A tyrosine supplies the only aromatic ring at this site on large ribosomal subunit protein bL21 from Pseudarthrobacter chlorophenolicus, where strands mix hydrophobic and charged side chains.

The target reads: MVYAIVRAGGRQEKVSVGDFVTLNRVAGGAGSTIELPALLLVDGDKITTAAADLAKVTVTAEILQDLRGPKIVIQKFKNKTGYKKRQGHRQELTKVKITGIK

Our 93-residue minibinder starts as: DRELERLLRRIARAYLEAIGDDSEVTLDSYDARKAGVVAFFYLSDGSKIVMNIDAGKHPNYLLVRILHENLPEPADIRAYLDKDGRPTLEFLN

Here is the predicted structure of the unmutated complex.
């Protein structure tokens, strides 16, 4: 069994081939292939952590579609001033399918 | 294994204390293999941590790598008990 930890769009995700993953928006149209940097690879009894070895690892994903998340209100507390800031926000997202981990 | 889970939680809590992060941490799952353990945690702020404990033969310490979602670089750590039995983390980077 093979999985990797990848960093994409400021997120850290555990992925295996065939997984559907939603990322912060990435460039490229549906059908495009992208590569995701691996932070850790687990392959059977091997665990790969060294940066030089991870640089040889290729995690590939196919872009399926762009998405927009539901509108959310982000409430931030800034210190003990009693001030609350609320913002309307819809995340720009991209759905991908993991197609290879080599 | 209850002892492994206690160890994983203990290292994670010590790590957060050492970096000044007051989030609560929950062990989600772990994957124990011949080469080591990979543990998955989430924090009360919604972020994630992955911990790898190397299976290497180190008689006095554990070699630990922690991937914190909100930090750009992994932390490489030697975890051990001092002379008084207290947990100690030595950051290598």
């Amino acid at each position: 069994m093979v999985y990797a930890i990848v960093r994409a769009g400021g997120r850290q995700e555990k992925v295996s081939v065939g997984d559907f993953v939603t990322l912060n928006r990435v460039a490229g149209g549906a059908g495009s292939t992208i590569e995701l940097p691996a932070l850790l690879l687990v392959d059977g009894d091997k665990i790969t952590t060294a940066a030089a070895d991870l640089a040889k690892v290729t995690v590939t994903a196919e872009i399926l579609q762009d998405l927009r998340g539901p509108k959310i209100v982000i409430q931030k507390f800034k210190n003990k001033t009693g001030y609350k800031k609320r913002q309307g926000h819809r995340q720009e997202l991209t759905k991908v399918k993991i197609t290879g981990i080599k | 294994d209850r002892e492994l889970e206690r160890l994983l939680r203990r290292i994670a809590r010590a790590y957060l204390e050492a970096i000044g992060d007051d989030s609560e941490v929950t062990l989600d799952s772990y994957d124990a293999r011949k080469a080591g353990v990979v543990a998955f945690f989430y924090l009360s702020d919604g972020s994630k941590i992955v911990m790898n404990i190397d299976a290497g033969k180190h008689p006095n310490y554990l070699l630990v790598r922690i991937l914190h979602e909100n930090l750009p670089e992994p932390a490489d750590i030697r975890a051990y008990l001092d002379k008084d039995g207290r947990p100690t983390l030595e950051f290598l980077n």

Every structure and binding effect here is computed, and none is measured in a laboratory. Mutations are always in the binder, and each variant is compared with the parent sequence, the best design so far.

How does the variant with Asp22Pro, Arg33Val, Asn52Ala and Lys57Val stack up? Predicted binding is roughly level, so the parent stays. Val33, on the first strand, trades the target's Val42 and Gly44 for Asp45 and Ile47, and the adjoining loop gains backbone hydrogen bonds to that aspartate. The shorter Ala52 only grazes target Leu40, perhaps offsetting the gain.

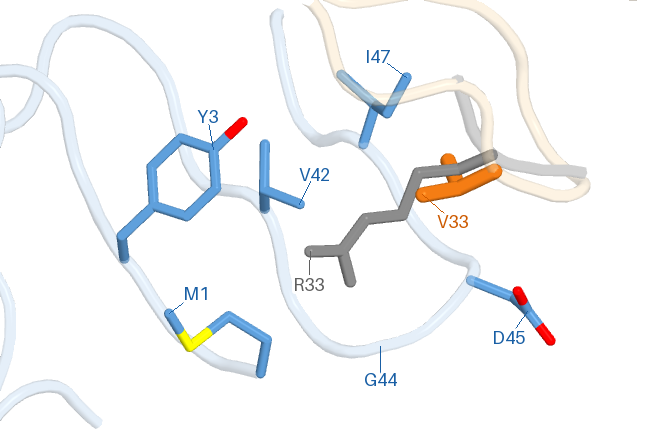
Arg33Val, old side chain gray and new orange, with target residues including Asp45 and Ile47 in blue. In every panel, a dashed line is a polar contact in that particular model; some don't hold up in repeat predictions, and the text doesn't count them.

Would you expect Arg33Asn, Lys34His, Gly36Ile and Val38Ile to help engagement? No, they are predicted to hinder it severely. No reliable pose emerges, so we can only suspect that two isoleucines on the second strand crowd target Ile47.

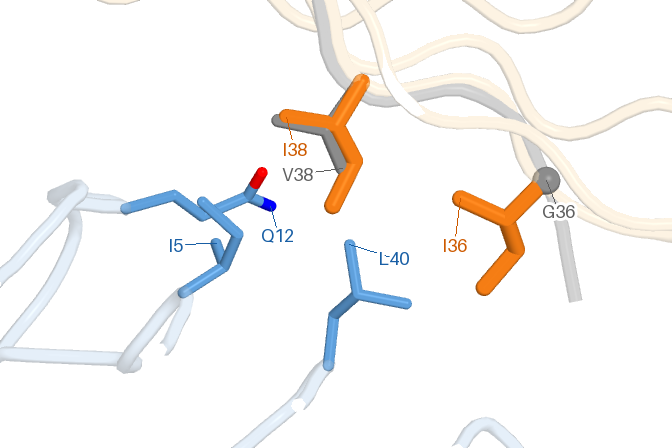
Val38Ile and Gly36Ile with target Ile5, Gln12 and Leu40, the old binder overlaid on the new pose.

What happens to affinity with Phe40Asp, Lys48Asn, Ile49Asp and Glu69Thr? Predicted affinity falls steeply, and the pose is uncertain. The parent's Phe40 covers target Tyr3, Ile5 and Lys14, and a small, charged aspartate probably suits that surface poorly. Binder Lys48's salt bridge to target Glu13 is also forfeited.

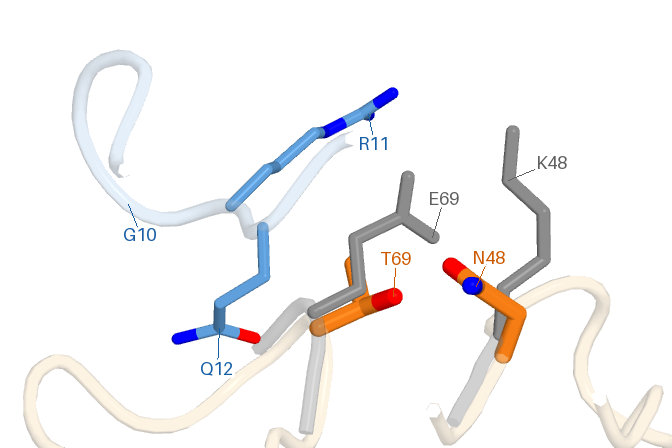
Glu69Thr and Lys48Asn with target Arg11 and Gln12, the old binder overlaid on the new pose.

Is the variant with Val25Pro, Thr26Glu, Arg33Lys and Val50Ile a stronger binder? No, it is modelled as weaker. Lys33 keeps arginine's contacts and Ile50 still meets target Ile5, but packing elsewhere against target Tyr3, Asp45 and Lys46 is lost, which may explain the decline.

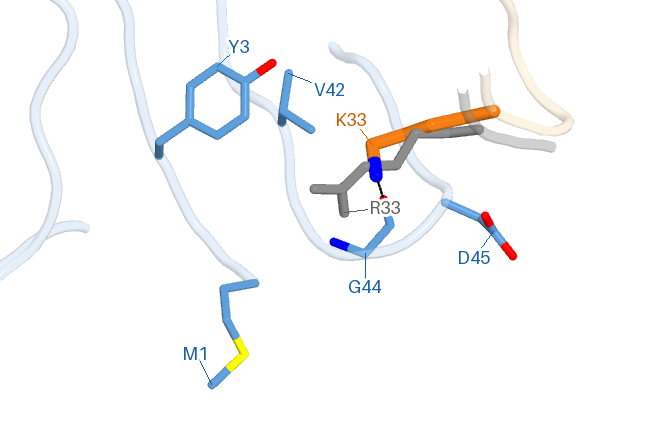
Arg33Lys with target Val42, Gly44 and Asp45.

Can you tell me whether Arg33Pro, Lys57Val and Leu71Arg weaken binding? They strengthen it in the prediction, and this becomes the parent sequence. Pro33 rests against target Asp45 and Ile47, while binder Lys34 and Ala35 gain backbone hydrogen bonds to that aspartate, suggesting a better seated loop. Arg71 retains a backbone bond to target Arg7, and Val57 makes no lasting contact.

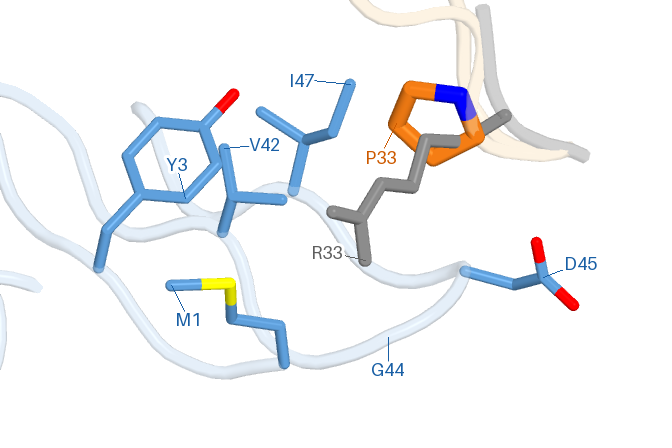
Arg33Pro with target Val42, Asp45 and Ile47.

How do Gly36Met, Lys48Asn and Glu69His compare with this parent? The variant is predicted to lie far behind, with no dependable pose. It removes the charge paired with target Glu13, replaces the glutamate lying against target Arg11 and Gln12, and adds bulk near target Ile47. Any of these could matter.

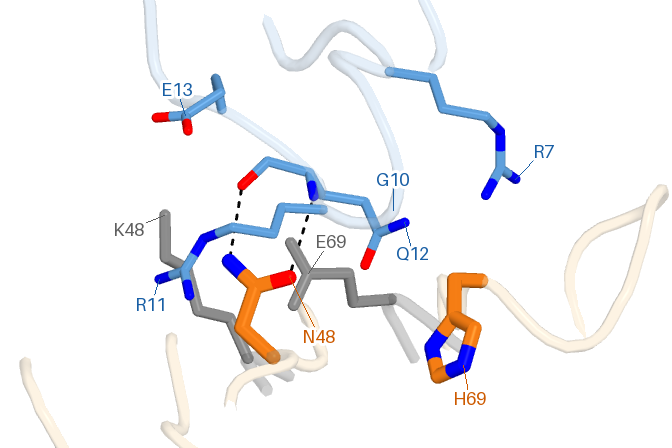
Glu69His and Lys48Asn with target Arg11, Gln12 and Glu13.

Should Ala18Glu, Pro33Val, Asn52Ala and Arg71Leu help the binder engage? No, computed engagement worsens. Val33 keeps proline's partners, but Ala52 loses touch with the target and Leu71 merely brushes target Arg7. Binder Val50 and Leu67 also leave target Ile5, suggesting a looser hydrophobic centre.

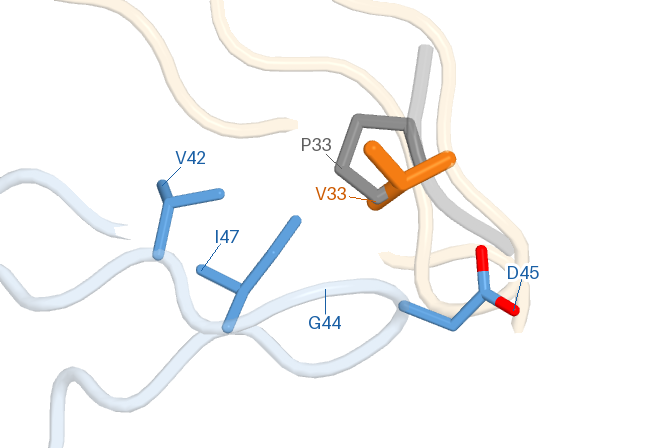
Pro33Val with target Asp45 and Ile47.

Where does affinity go with Lys34Arg, Ala35Trp and Asn52Val? It is predicted to drop sharply. Trp35 reaches target Asp45 and Ile47, and Val52 meets target Leu40, yet alanine's backbone-to-backbone bond with that aspartate disappears, as does binder Pro33's packing. The bulky ring may dislodge the loop.

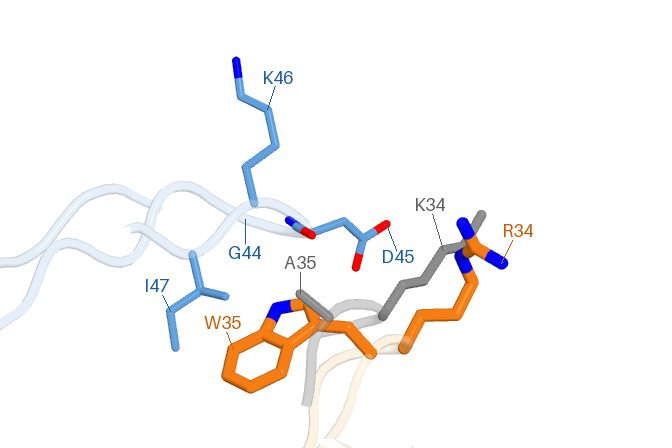
Ala35Trp and Lys34Arg with target Asp45, Lys46 and Ile47.

Do Pro33Asn, Asn52Trp, Leu67Tyr and His68Leu make a stronger binder? No, a weaker one is predicted. On the fourth strand, binder Leu67 spans target Ile5, Leu39 and Leu40, whereas tyrosine holds only Leu39. The loop's backbone bonds to target Asp45 also go, and Trp52's packing against target Ile47 and Thr49 apparently cannot compensate.

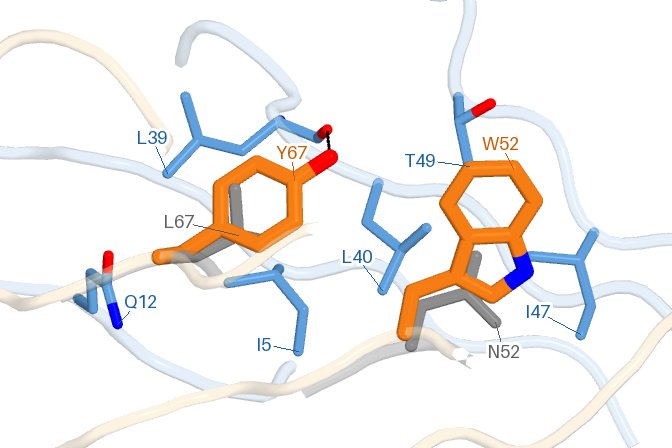
Leu67Tyr and Asn52Trp with target Leu39, Ile47 and Thr49.

Might Lys34Tyr, Asn52Phe and Arg65Thr weaken binding? Yes, greatly, according to the prediction. The replaced lysine and arginine contact target Asp45 and Thr49, respectively, in the parent, but the new placement is too doubtful to reveal a cause.

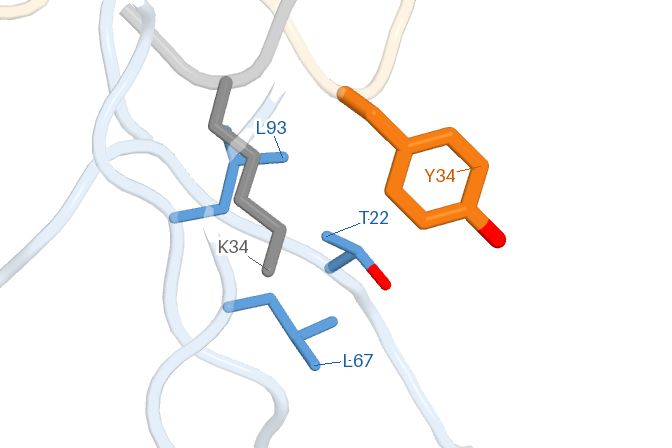
Lys34Tyr with target Thr22, Leu67 and Leu93, the old binder overlaid on the new pose.

How does the variant with Pro33Val, Ala35Ser, Ser47Thr and Arg65Phe fare? It comes out ahead on predicted binding and becomes the parent sequence. Ser35 keeps the loop's backbone bond, and its small hydroxyl adds hydrogen bonds to the backbone of target Asp45 and Ile47. Phe65 gives up a hydrogen bond to target Thr49 but lays its ring against both that threonine and target Leu40. Either could drive the gain, since Val33 keeps the same partners and Thr47 has no steady ones.

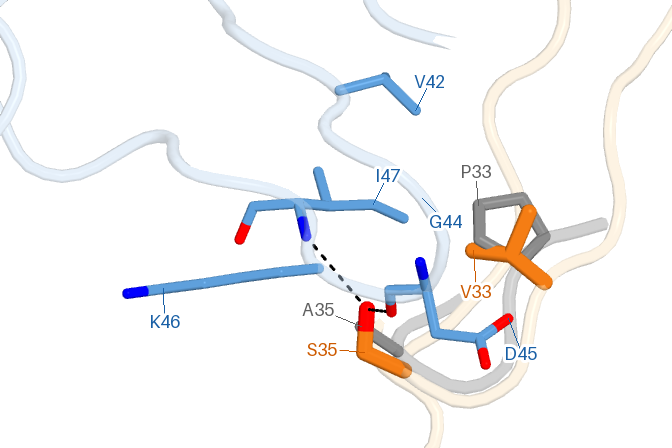
Ala35Ser and Pro33Val with target Asp45 and Ile47.

Would you expect help from Val50Thr, Asp54Phe, Pro72Glu and Asp84Glu? Modelled engagement seems unaffected, and the parent stays. Phe54 reaches target Thr49 and Glu72 gains a backbone bond to target Arg7, while the more polar Thr50 loosens from target Ile5. Gains and losses may cancel.

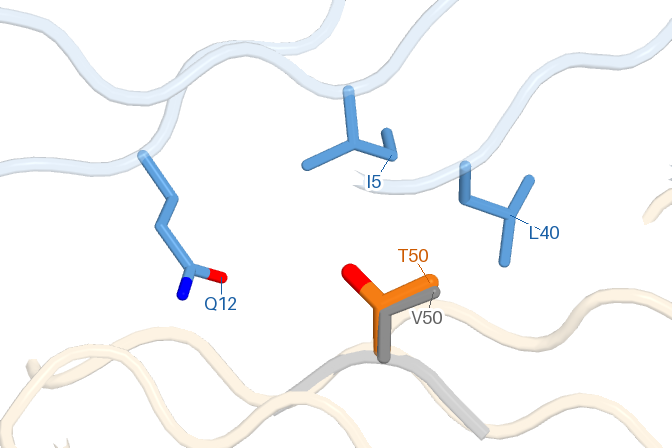
Val50Thr with target Ile5, Gln12 and Leu40.

What do Val33Arg, Ser35Ala, Thr47Ser and Phe65Arg do to affinity? Computed affinity falls a long way. Restoring these starting residues removes the hydroxyl's bonds and the ring's contact with target Leu40. A new salt bridge from binder Lys34 to target Asp45 seems a poor substitute.

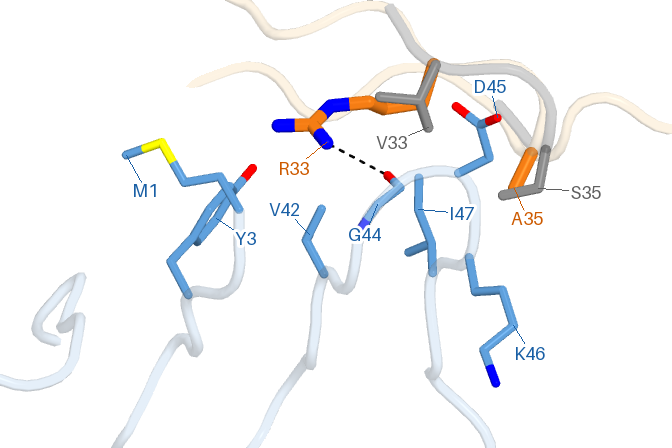
Val33Arg and Ser35Ala with target Gly44, Asp45 and Ile47.

Is the variant with Ser35Ala, Lys48Arg, Phe65Arg and Arg71Lys stronger? No, it is predicted to be much weaker. Lys71 keeps its backbone bond and Arg48 skims target Gln12. The serine and phenylalanine are lost again, now with binder Val33 intact, which strengthens the case for that pair without separating them.

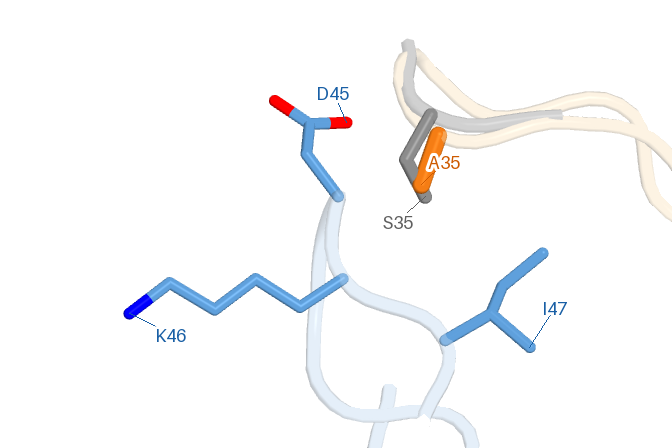
Ser35Ala with target Asp45, Lys46 and Ile47.

Would you say Ile19Val, Val25Pro, Ala32Val and Tyr42Arg weaken the binder? Predicted binding is actually slightly stronger, and this becomes the parent sequence. None of these positions steadily touches the target, before or after. Binder Lys48 gains a hydrogen bond to target Gln12 while binder Lys34 loses one to target Asp45, so the contacts offer no clear explanation.

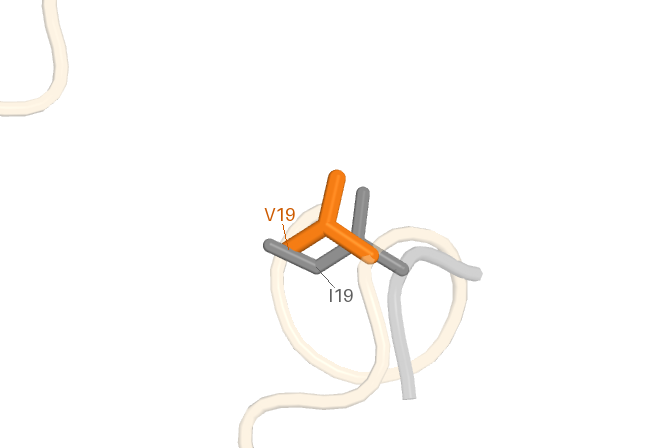
Ile19Val, with no target residue near enough to draw.

How do Val37Phe, Val38His, Leu67Met and Glu69Tyr measure up? The variant trails far behind in predicted binding, with no trustworthy pose. In the parent, Val38 covers target Ile47, Leu67 sits on the hydrophobic centre, and Glu69 bonds to target Arg7 and Gln12. Disturbing all three may remove too much support.

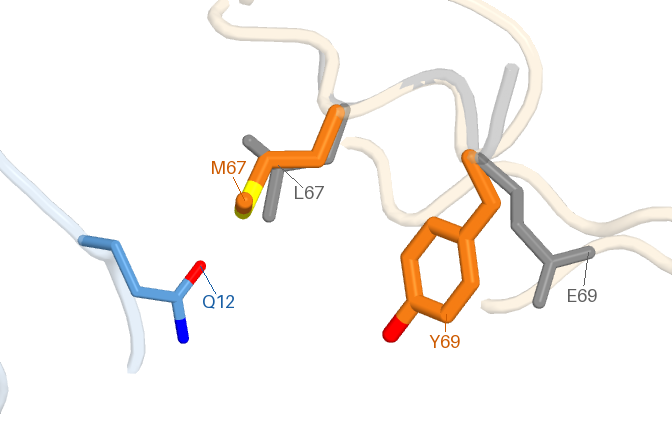
Leu67Met and Glu69Tyr with target Gln12, the old binder overlaid on the new pose.

The best design therefore carries Ile19Val, Val25Pro, Ala32Val, Arg33Val, Ala35Ser, Tyr42Arg, Ser47Thr, Lys57Val, Arg65Phe and Leu71Arg. Its interface is confidently modelled, and it is predicted to bind far better than the start.

Its sequence is: DRELERLLRRIARAYLEAVGDDSEPTLDSYDVVKSGVVAFFRLSDGTKIVMNIDAGVHPNYLLVFILHENRPEPADIRAYLDKDGRPTLEFLN

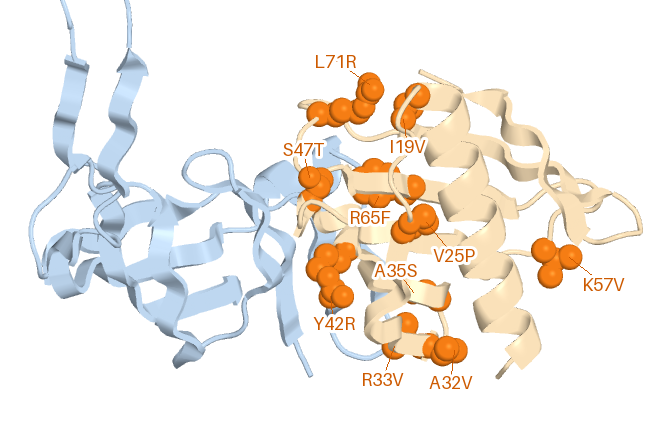
The final complex, target pale blue and binder pale orange, with side chains changed from the start as orange spheres.

So what does this target want? The predictions favor hydrophobic cover for its Tyr3, Ile5, Leu39, Leu40 and Ile47, supplied by binder Val38, Phe40, Val50, Phe65 and Leu67. Beside target Asp45 and Ile47, they favor a compact valine or proline at binder position 33 and a serine at 35 that bonds to the target's backbone. Polar contacts complete the interface: binder Asp31 with target Tyr3, binder Lys48 with target Glu13, and binder Glu69 and Arg71 with target Arg7 through backbone bonds.

The predictions discourage bulk at binder positions 35 and 36, a charge at 40, replacing Lys48, Leu67 or Glu69, and losing Ser35 and Phe65 together. Because the mutations come in groups, each preference remains an inference.